Target, a DUF433 domain-containing protein from a Verrucomicrobiota bacterium: MLDWSQCRVVERGRGRTKPMWRFKGTQVSATLLFENLEDGATINDFLEWYPGVTREQVLAVLEFAERSLVDGAW
Starting binder, a 78-residue minibinder: SKTPLEQFEEIIPSVKQFLIDAQAGKKVDIEKVLKKFELDEEVREMGRQLLHQIKIAKNDFALKQAYRYYRHIEEELQ

Predicted structure:
């Protein structure tokens, strides 16, 4: 399981039963990024919808996930 | 006092009316809606983000993504 506490641009949300990782300084879950992209949205669409999230944060989340697949040893 | 979830649930009728007005082409004002409510800052920001997404939505696809965010708010505040 990917350890999101190691991702420098997200922070643990307050959820009591199923806490979500959110982009630091926002109320936007990182899972929304993946769901939006899976539905066919672009990164630019996402950034327009959630202006508190920066492109750098989005790219850092994507890189974090990508590294876990490449390294394999996490 | 009210929990964050109870606070969020209280704004939902106004969010629905905001959506109706936005889809009808009427001018909508996010802060005017939110100022009516006494909200914790996290809930206020969640409401602001939701109303923003509704306001700028150009098609049904964008509204689907707004609905996803609504669902995430409910799950976060449970």
């Amino acid at each position: 399981m990917l350890d999101w506490s190691q991702c420098r641009v997200v922070e643990r949300g307050r959820g009591r039963t199923k806490p979500m990782w959110r982009f630091k300084g926002t109320q936007v879950s990182a899972t929304l990024l993946f769901e939006n992209l899976e539905d066919g949205a672009t990164i630019n669409d996402f950034l327009e919808w959630y202006p508190g999230v920066t492109r750098e944060q989005v790219l850092a989340v994507l890189e974090f996930a990508e590294r876990s697949l490449v390294d394999g040893a996490w | 006092s009210k929990t964050p979830l109870e606070q969020f649930e209280e704004i939902i009728p106004s969010v629905k009316q905001f959506l109706i007005d936005a889809q009808a082409g009427k001018k909508v004002d996010i802060e005017k809606v939110l100022k009516k409510f006494e909200l914790d800052e996290e809930v206020r920001e969640m409401g602001r983000q939701l109303l923003h997404q509704i306001k700028i939505a150009k098609n049904d696809f964008a509204l689907k993504q707004a609905y996803r965010y609504y669902r995430h708010i409910e799950e976060e505040l449970q």
Structures and binding effects alike come from a model's calculations, and nothing here has been measured.

Evaluated: R68L. This binder is predicted to bind far more weakly than the template, the best design so far, which at this point is the starting binder. R68 sits on helix 4, where its positive charge forms salt bridges with the target's E35 and D39. Leucine has no charge to offer those two acids, which probably explains much of the loss. The model no longer settles on a clear placement for L68, so its new contacts can't be read. The template stays as it is.

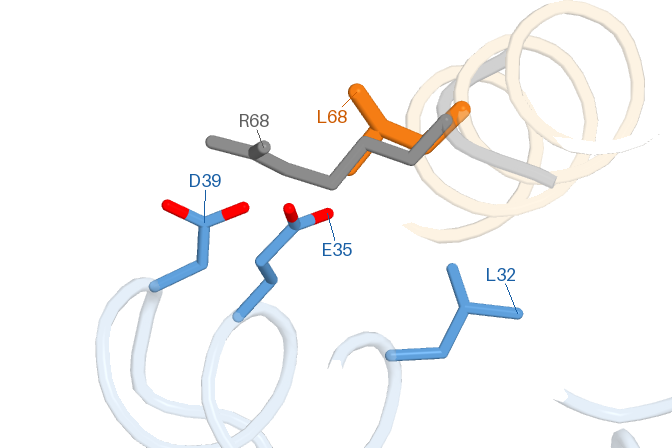
Close-up of R68L, with the old side chain in gray, the new one in orange and the target's L32, E35 and D39 in blue. Dashes in these pictures mark polar contacts in a single prediction; a bond that most other predictions lack is treated as absent in the text.

The swap E75F leaves the binder an equally good binder, by prediction. E75 lies near the end of helix 4 and only grazes the target's M20. Phenylalanine reaches more, packing against both K18 and M20 of the target. The extra contact brings no predicted gain, and the contacts don't say why. The mutant is not carried forward.

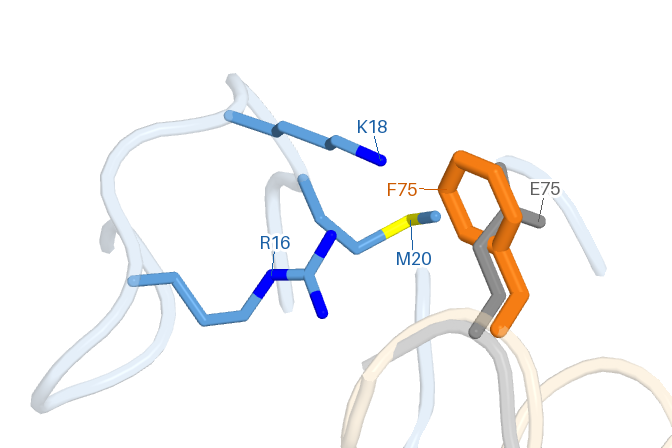
Close-up of E75F, with the target's R16, K18 and M20.

Consider I56L, which is predicted to worsen binding. I56 is on helix 3, packed against the target's E48 and W49. Leucine is just as greasy and about the same size, yet L56 keeps only a faint touch on E48 and loses W49. The two side chains branch differently, so this spot may be sensitive to shape as well as to polarity. The template keeps its isoleucine.

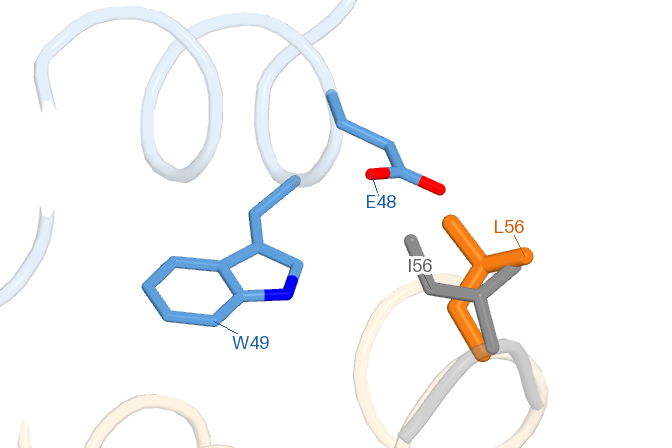
Close-up of I56L, with the target's E48 and W49.

Predicted affinity for the target after H52M: reduced. On helix 3, the H52 side chain hydrogen-bonds to the backbone of the target's E48 and packs against W49 and P51. M52 holds no lasting contact with the target. Elsewhere, the binder's H72 now packs on E35 and its E76 pairs with R22, but I56 lets go of E48 and E76 loses its hydrogen bond to the backbone of G15. Methionine's side chain can't replace histidine's polar one in that hydrogen bond, a likely part of the cost. H52 stays.

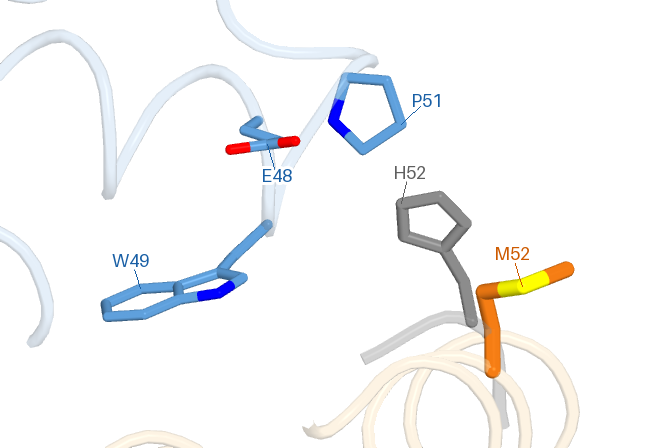
Close-up of H52M, with the target's E48, W49 and P51.

It seems that the Y69I variant binds the target far less strongly than the template, according to the model. Y69, on helix 4, hydrogen-bonds through its side chain to the backbone of the target's Q27 and packs on L32 and Y50. Isoleucine has neither the hydroxyl nor the aromatic ring, so it probably gives up both kinds of contact, though the model finds no clear position for I69 to confirm this. The tyrosine is kept.

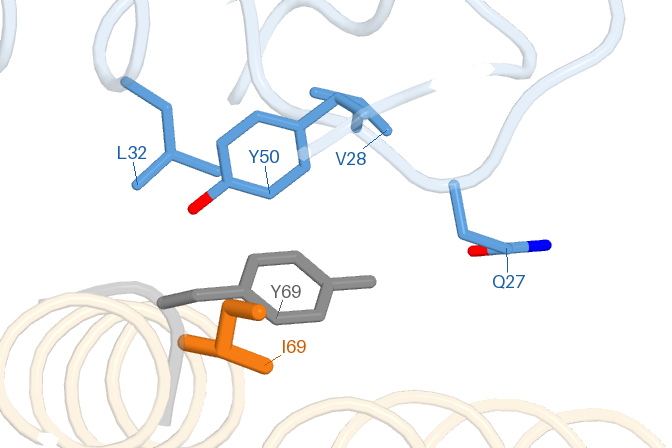
Close-up of Y69I, with the target's Q27, V28, L32 and Y50.

Carrying D40E and E42Y together, the complex with the target appears more stable than the template, in the model's estimate. Residue 40 is in a loop and touches nothing on the target before or after. At position 42, on helix 3, the glutamate's salt bridges with the target's R14 and R22 and its packing on Q27 give way to a tyrosine packed on R14. The binder's E45 also gains a hydrogen bond to Q27. An aromatic ring can pack well against an arginine, which may help, but the contacts don't show why this outweighs two lost salt bridges. Nor can the gain be assigned to either swap alone. Both go forward, and this mutant is the new template.

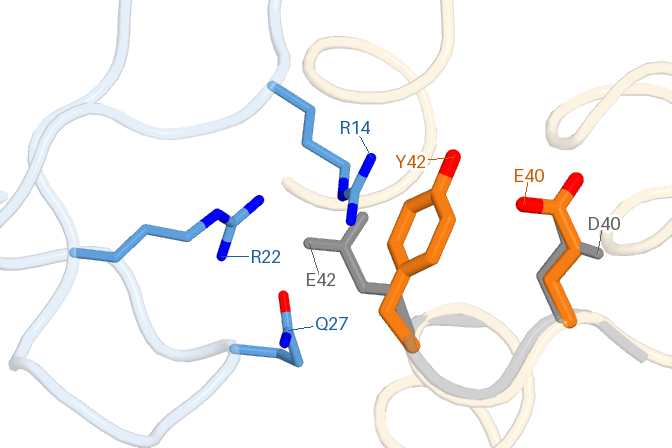
Close-up of D40E and E42Y, with the target's R14, R22 and Q27.

Evaluated: E76I. This binder is predicted to bind more weakly than the template. Near the end of helix 4, the E76 side chain hydrogen-bonds to the backbone of the target's R14 and G15, and it forms a salt bridge with R22. I76 packs on M20 instead. R68 picks up packing on the target's L32, while Q65 loses N36 and H72 loses T31. Isoleucine is uncharged and can't pair with an arginine, a probable reason for the drop. The glutamate remains.

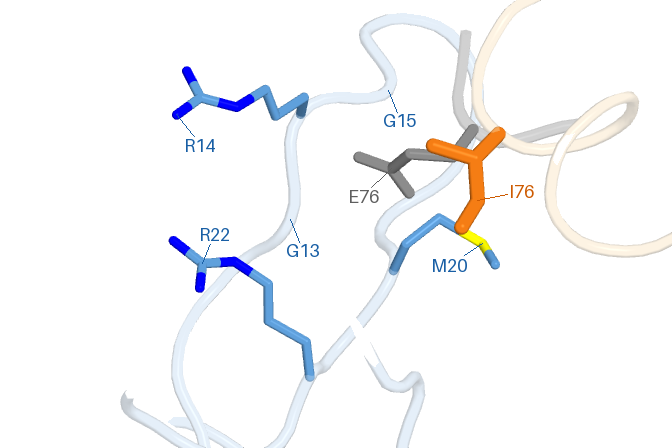
Close-up of E76I, with the target's G13, R14, G15, M20 and R22.

The swap Q49F leaves the binder a weaker binder, the model predicts. The binder's Q49, on helix 3, hydrogen-bonds through its side chain to the backbone of the target's W49 and packs on Y50. F49 touches far more of the target: T26, Q27, V28, Y50, P51 and G52. It can't make the hydrogen bond, though, and E45 loses its own bond to Q27. The lost polar contacts may outweigh the added packing. The template is unchanged.

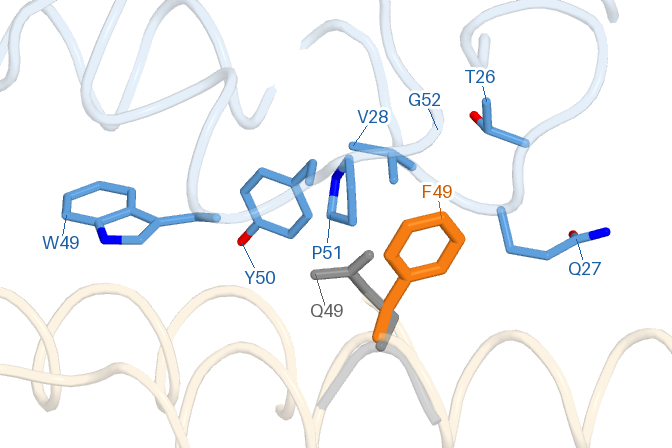
Close-up of Q49F, with the target's T26, Q27, V28, W49, Y50, P51 and G52.

Consider Q65H with E76Q, a pair that is predicted to worsen binding. Both residues are on helix 4. H65 still packs on the target's N36 and W49, but its hydrogen bond moves from D39 to N36. Q76 bonds to R22 and packs on M20, and its backbone pairs with that of K18, but the salt bridge to R22 and the bonds to the backbone of R14 and G15 are gone. Glutamine is close to glutamate in size but lacks its charge, which may matter beside arginines. The pair can't be separated here, and neither swap is kept.

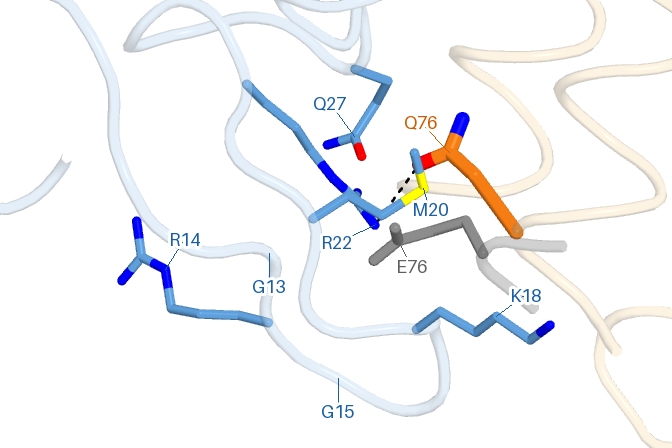
Close-up of E76Q, with the target's G13, R14, G15, K18, M20, R22 and Q27.

Predicted affinity for the target after E76V: reduced. V76 loses the glutamate's salt bridge to R22 and its hydrogen bonds to the backbone of R14 and G15, keeping only packing on M20 and a backbone pairing with K18. Nearby contacts shift too: Y42 moves from R14 to T17, and H72 loses T31 and its bond to E35, although E40 gains a salt bridge with R16. Valine, like isoleucine, brings no charge to this arginine-rich patch, a likely weakness. E76 stays.

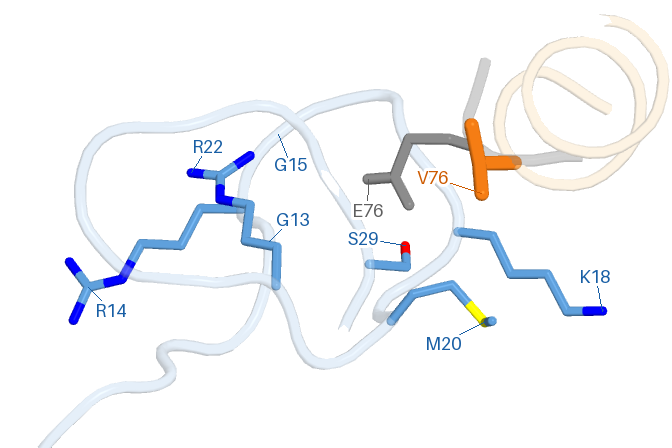
Close-up of E76V, with the target's G13, R14, G15, K18, M20, R22 and S29.

It seems that the variant with E45S and E75L binds the target less strongly than the template, again as a prediction. On helix 3, E45 both packs on and hydrogen-bonds to the target's Q27, while S45 hardly reaches it. On helix 4, E75 now forms a salt bridge with K18, and L75 has no lasting contact. Serine is shorter and leucine uncharged, so each swap could plausibly cost something, but the share of each is unknown. Both are dropped.

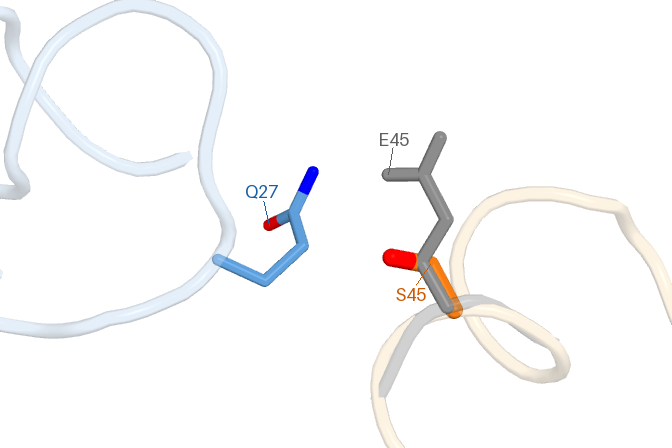
Close-up of E45S, with the target's Q27.

Carrying I56D and A62I, the complex with the target appears far less stable than the template, in the model's view. I56 packs on the target's E48 and W49 from helix 3, and A62 packs on W49 from helix 4. The model places neither new side chain clearly. Aspartate puts a negative charge where a greasy side chain sat, close to the acidic E48, so repulsion is a reasonable suspicion. The bulkier I62 may also contribute. Neither swap is adopted.

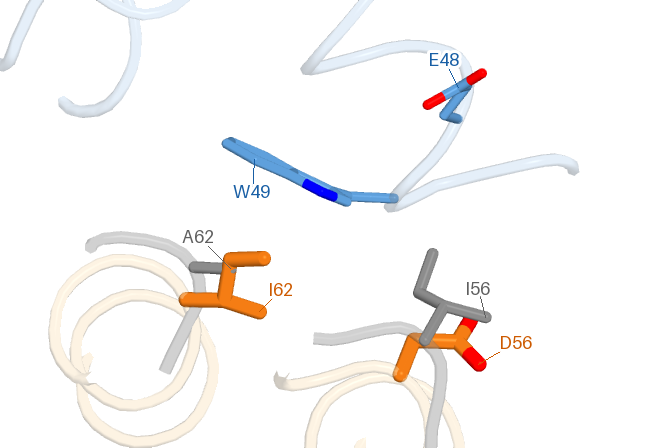
Close-up of I56D and A62I, with the target's E48 and W49.

Evaluated: Q53I. This binder is predicted to bind more strongly than the template. Q53, on helix 3, packs on the target's W49 and Y50 and hydrogen-bonds to Y50. I53 gives up that bond but keeps the packing on both aromatic residues. E75 also gains packing on M20, while H72 loses T31. A greasy side chain probably suits this aromatic surface better than a polar one. The swap is carried forward, and the template now holds D40E, E42Y and Q53I.

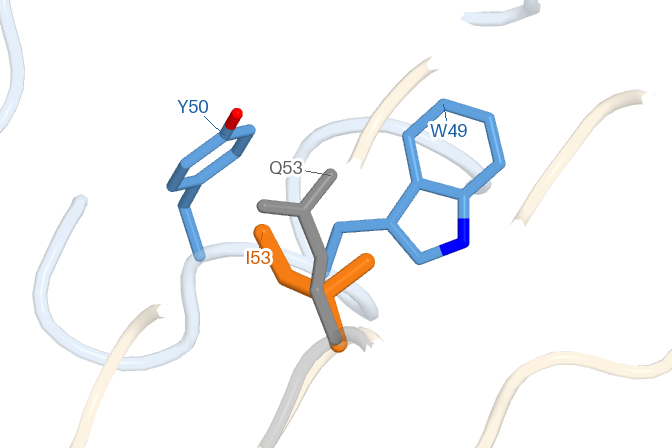
Close-up of Q53I, with the target's W49 and Y50.

The swaps E45D and H52M leave the binder a much weaker binder, by prediction. D45 barely meets the target's Q27, where E45 packs and hydrogen-bonds. M52 again loses the bond to the backbone of E48 and the packing on W49 and P51. Aspartate keeps the charge but is shorter, which may be why it falls short of Q27. H52M was already predicted to be harmful alone, so it probably contributes, but the part played by E45D isn't isolated. The template stands.

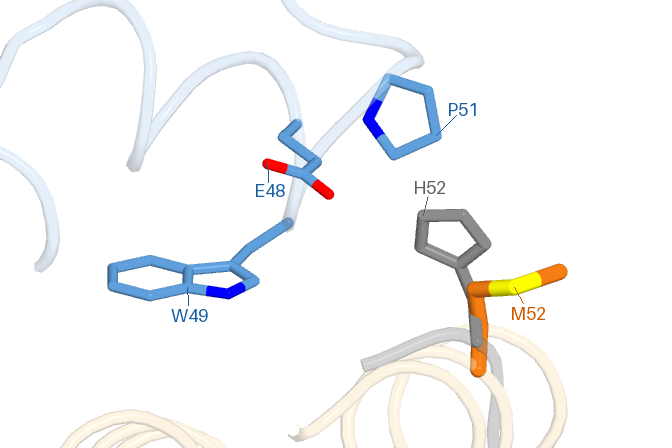
Close-up of H52M, with the target's E48, W49 and P51.

Consider Q49F once more, now beside I53, where it is predicted to worsen binding greatly. F49 packs on the target's Q27, V28, Y50 and P51, but the glutamine's hydrogen bond to the backbone of W49 disappears, and so does E45's bond to Q27. As before, phenylalanine's lack of a polar group is a likely cause. Why the loss is larger in this template isn't clear from the contacts. Q49 is retained.

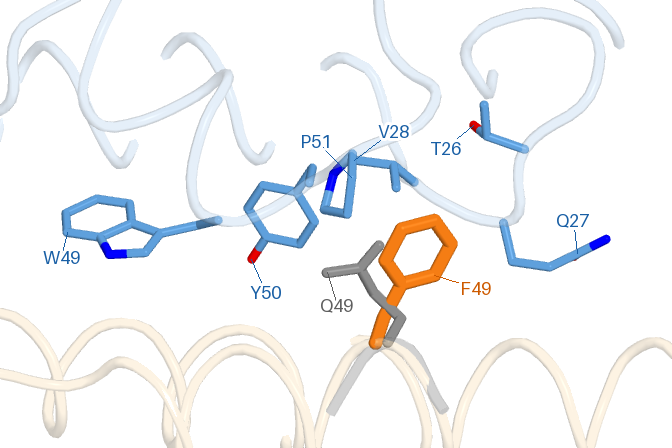
Close-up of Q49F in the template carrying I53, with the target's T26, Q27, V28, W49, Y50 and P51.

Predicted affinity for the target after R71L: unchanged. R71 is on helix 4 but has no lasting contact with the target, and neither does L71. With no contact to lose or gain, a flat result is unsurprising. The template keeps its arginine.

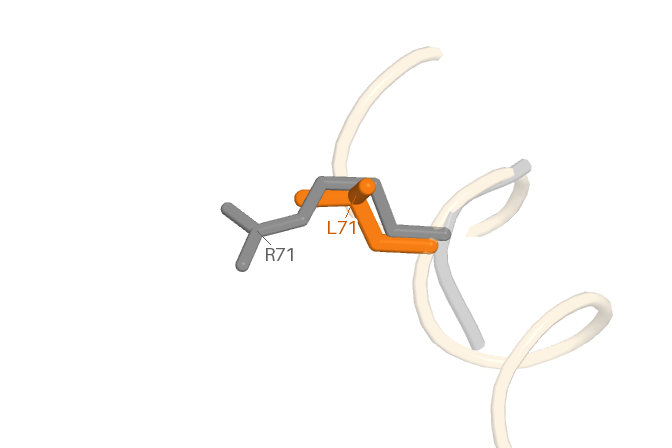
Close-up of R71L, with no target residue close enough to be drawn.

It seems that the variant with I56F and F61N binds the target less strongly than the template, as modelled. F56 loses the isoleucine's packing on E48 and W49. On helix 4, F61 packs on the target's D39, A41 and W49, while N61 only brushes W49. The binder's A57 and K58 pick up some slack, K58 through a salt bridge with E48, but H52 loses W49, Q65 loses its bond to D39 and H72 loses M20. Phenylalanine may be too large for position 56, and asparagine is smaller and more polar than the ring it replaces. The two effects can't be split, and neither swap is kept.

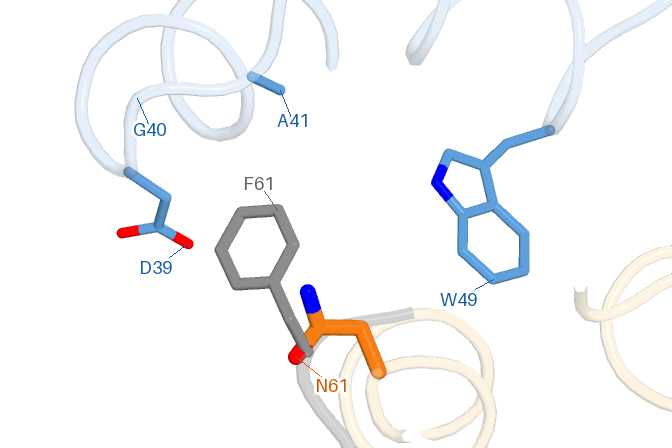
Close-up of F61N, with the target's D39, G40, A41 and W49.

The overall best is therefore the mutant carrying D40E, E42Y and Q53I, predicted to bind far more strongly than the starting binder: SKTPLEQFEEIIPSVKQFLIDAQAGKKVDIEKVLKKFELEEYVREMGRQLLHIIKIAKNDFALKQAYRYYRHIEEELQ

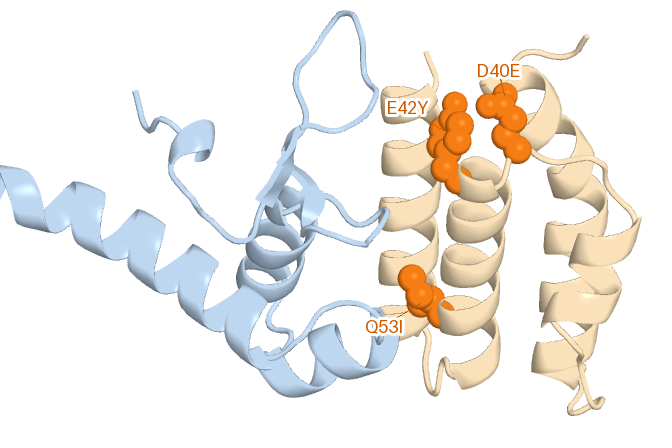
The whole final complex, with the target in pale blue, the binder in pale orange and the side chains that differ from the start as orange spheres.

What does this target want from a binder? The predictions favor a greasy patch on helix 3 facing the target's W49 and Y50. Isoleucine does well at 53, and at 56 it beats leucine alone, while aspartate and phenylalanine there appear only in losing pairs. F61 and A62 pack on W49 too, though their replacements were never tried alone.

Around that patch, specific polar contacts seem worth protecting. Position 49 favors glutamine and position 52 histidine, each with a side chain that bonds to the target's backbone. Position 69 favors tyrosine, which combines such a bond with aromatic packing. Position 68 calls for a positive charge facing E35 and D39, and position 76 for a negative one near R14 and R22: isoleucine and valine both lose there, as does glutamine in a pair. At 45, glutamate reaches Q27 better than serine or aspartate, but both were tested only alongside other swaps. Tyrosine at 42 is promising, with its credit shared with D40E.

The predictions advise against trading a charge or a backbone-directed hydrogen bond for grease, even when, as with Q49F, the new side chain touches more of the target. Positions 71 and 75 look more forgiving: R71L and E75F change little, although E75L sits in a losing pair.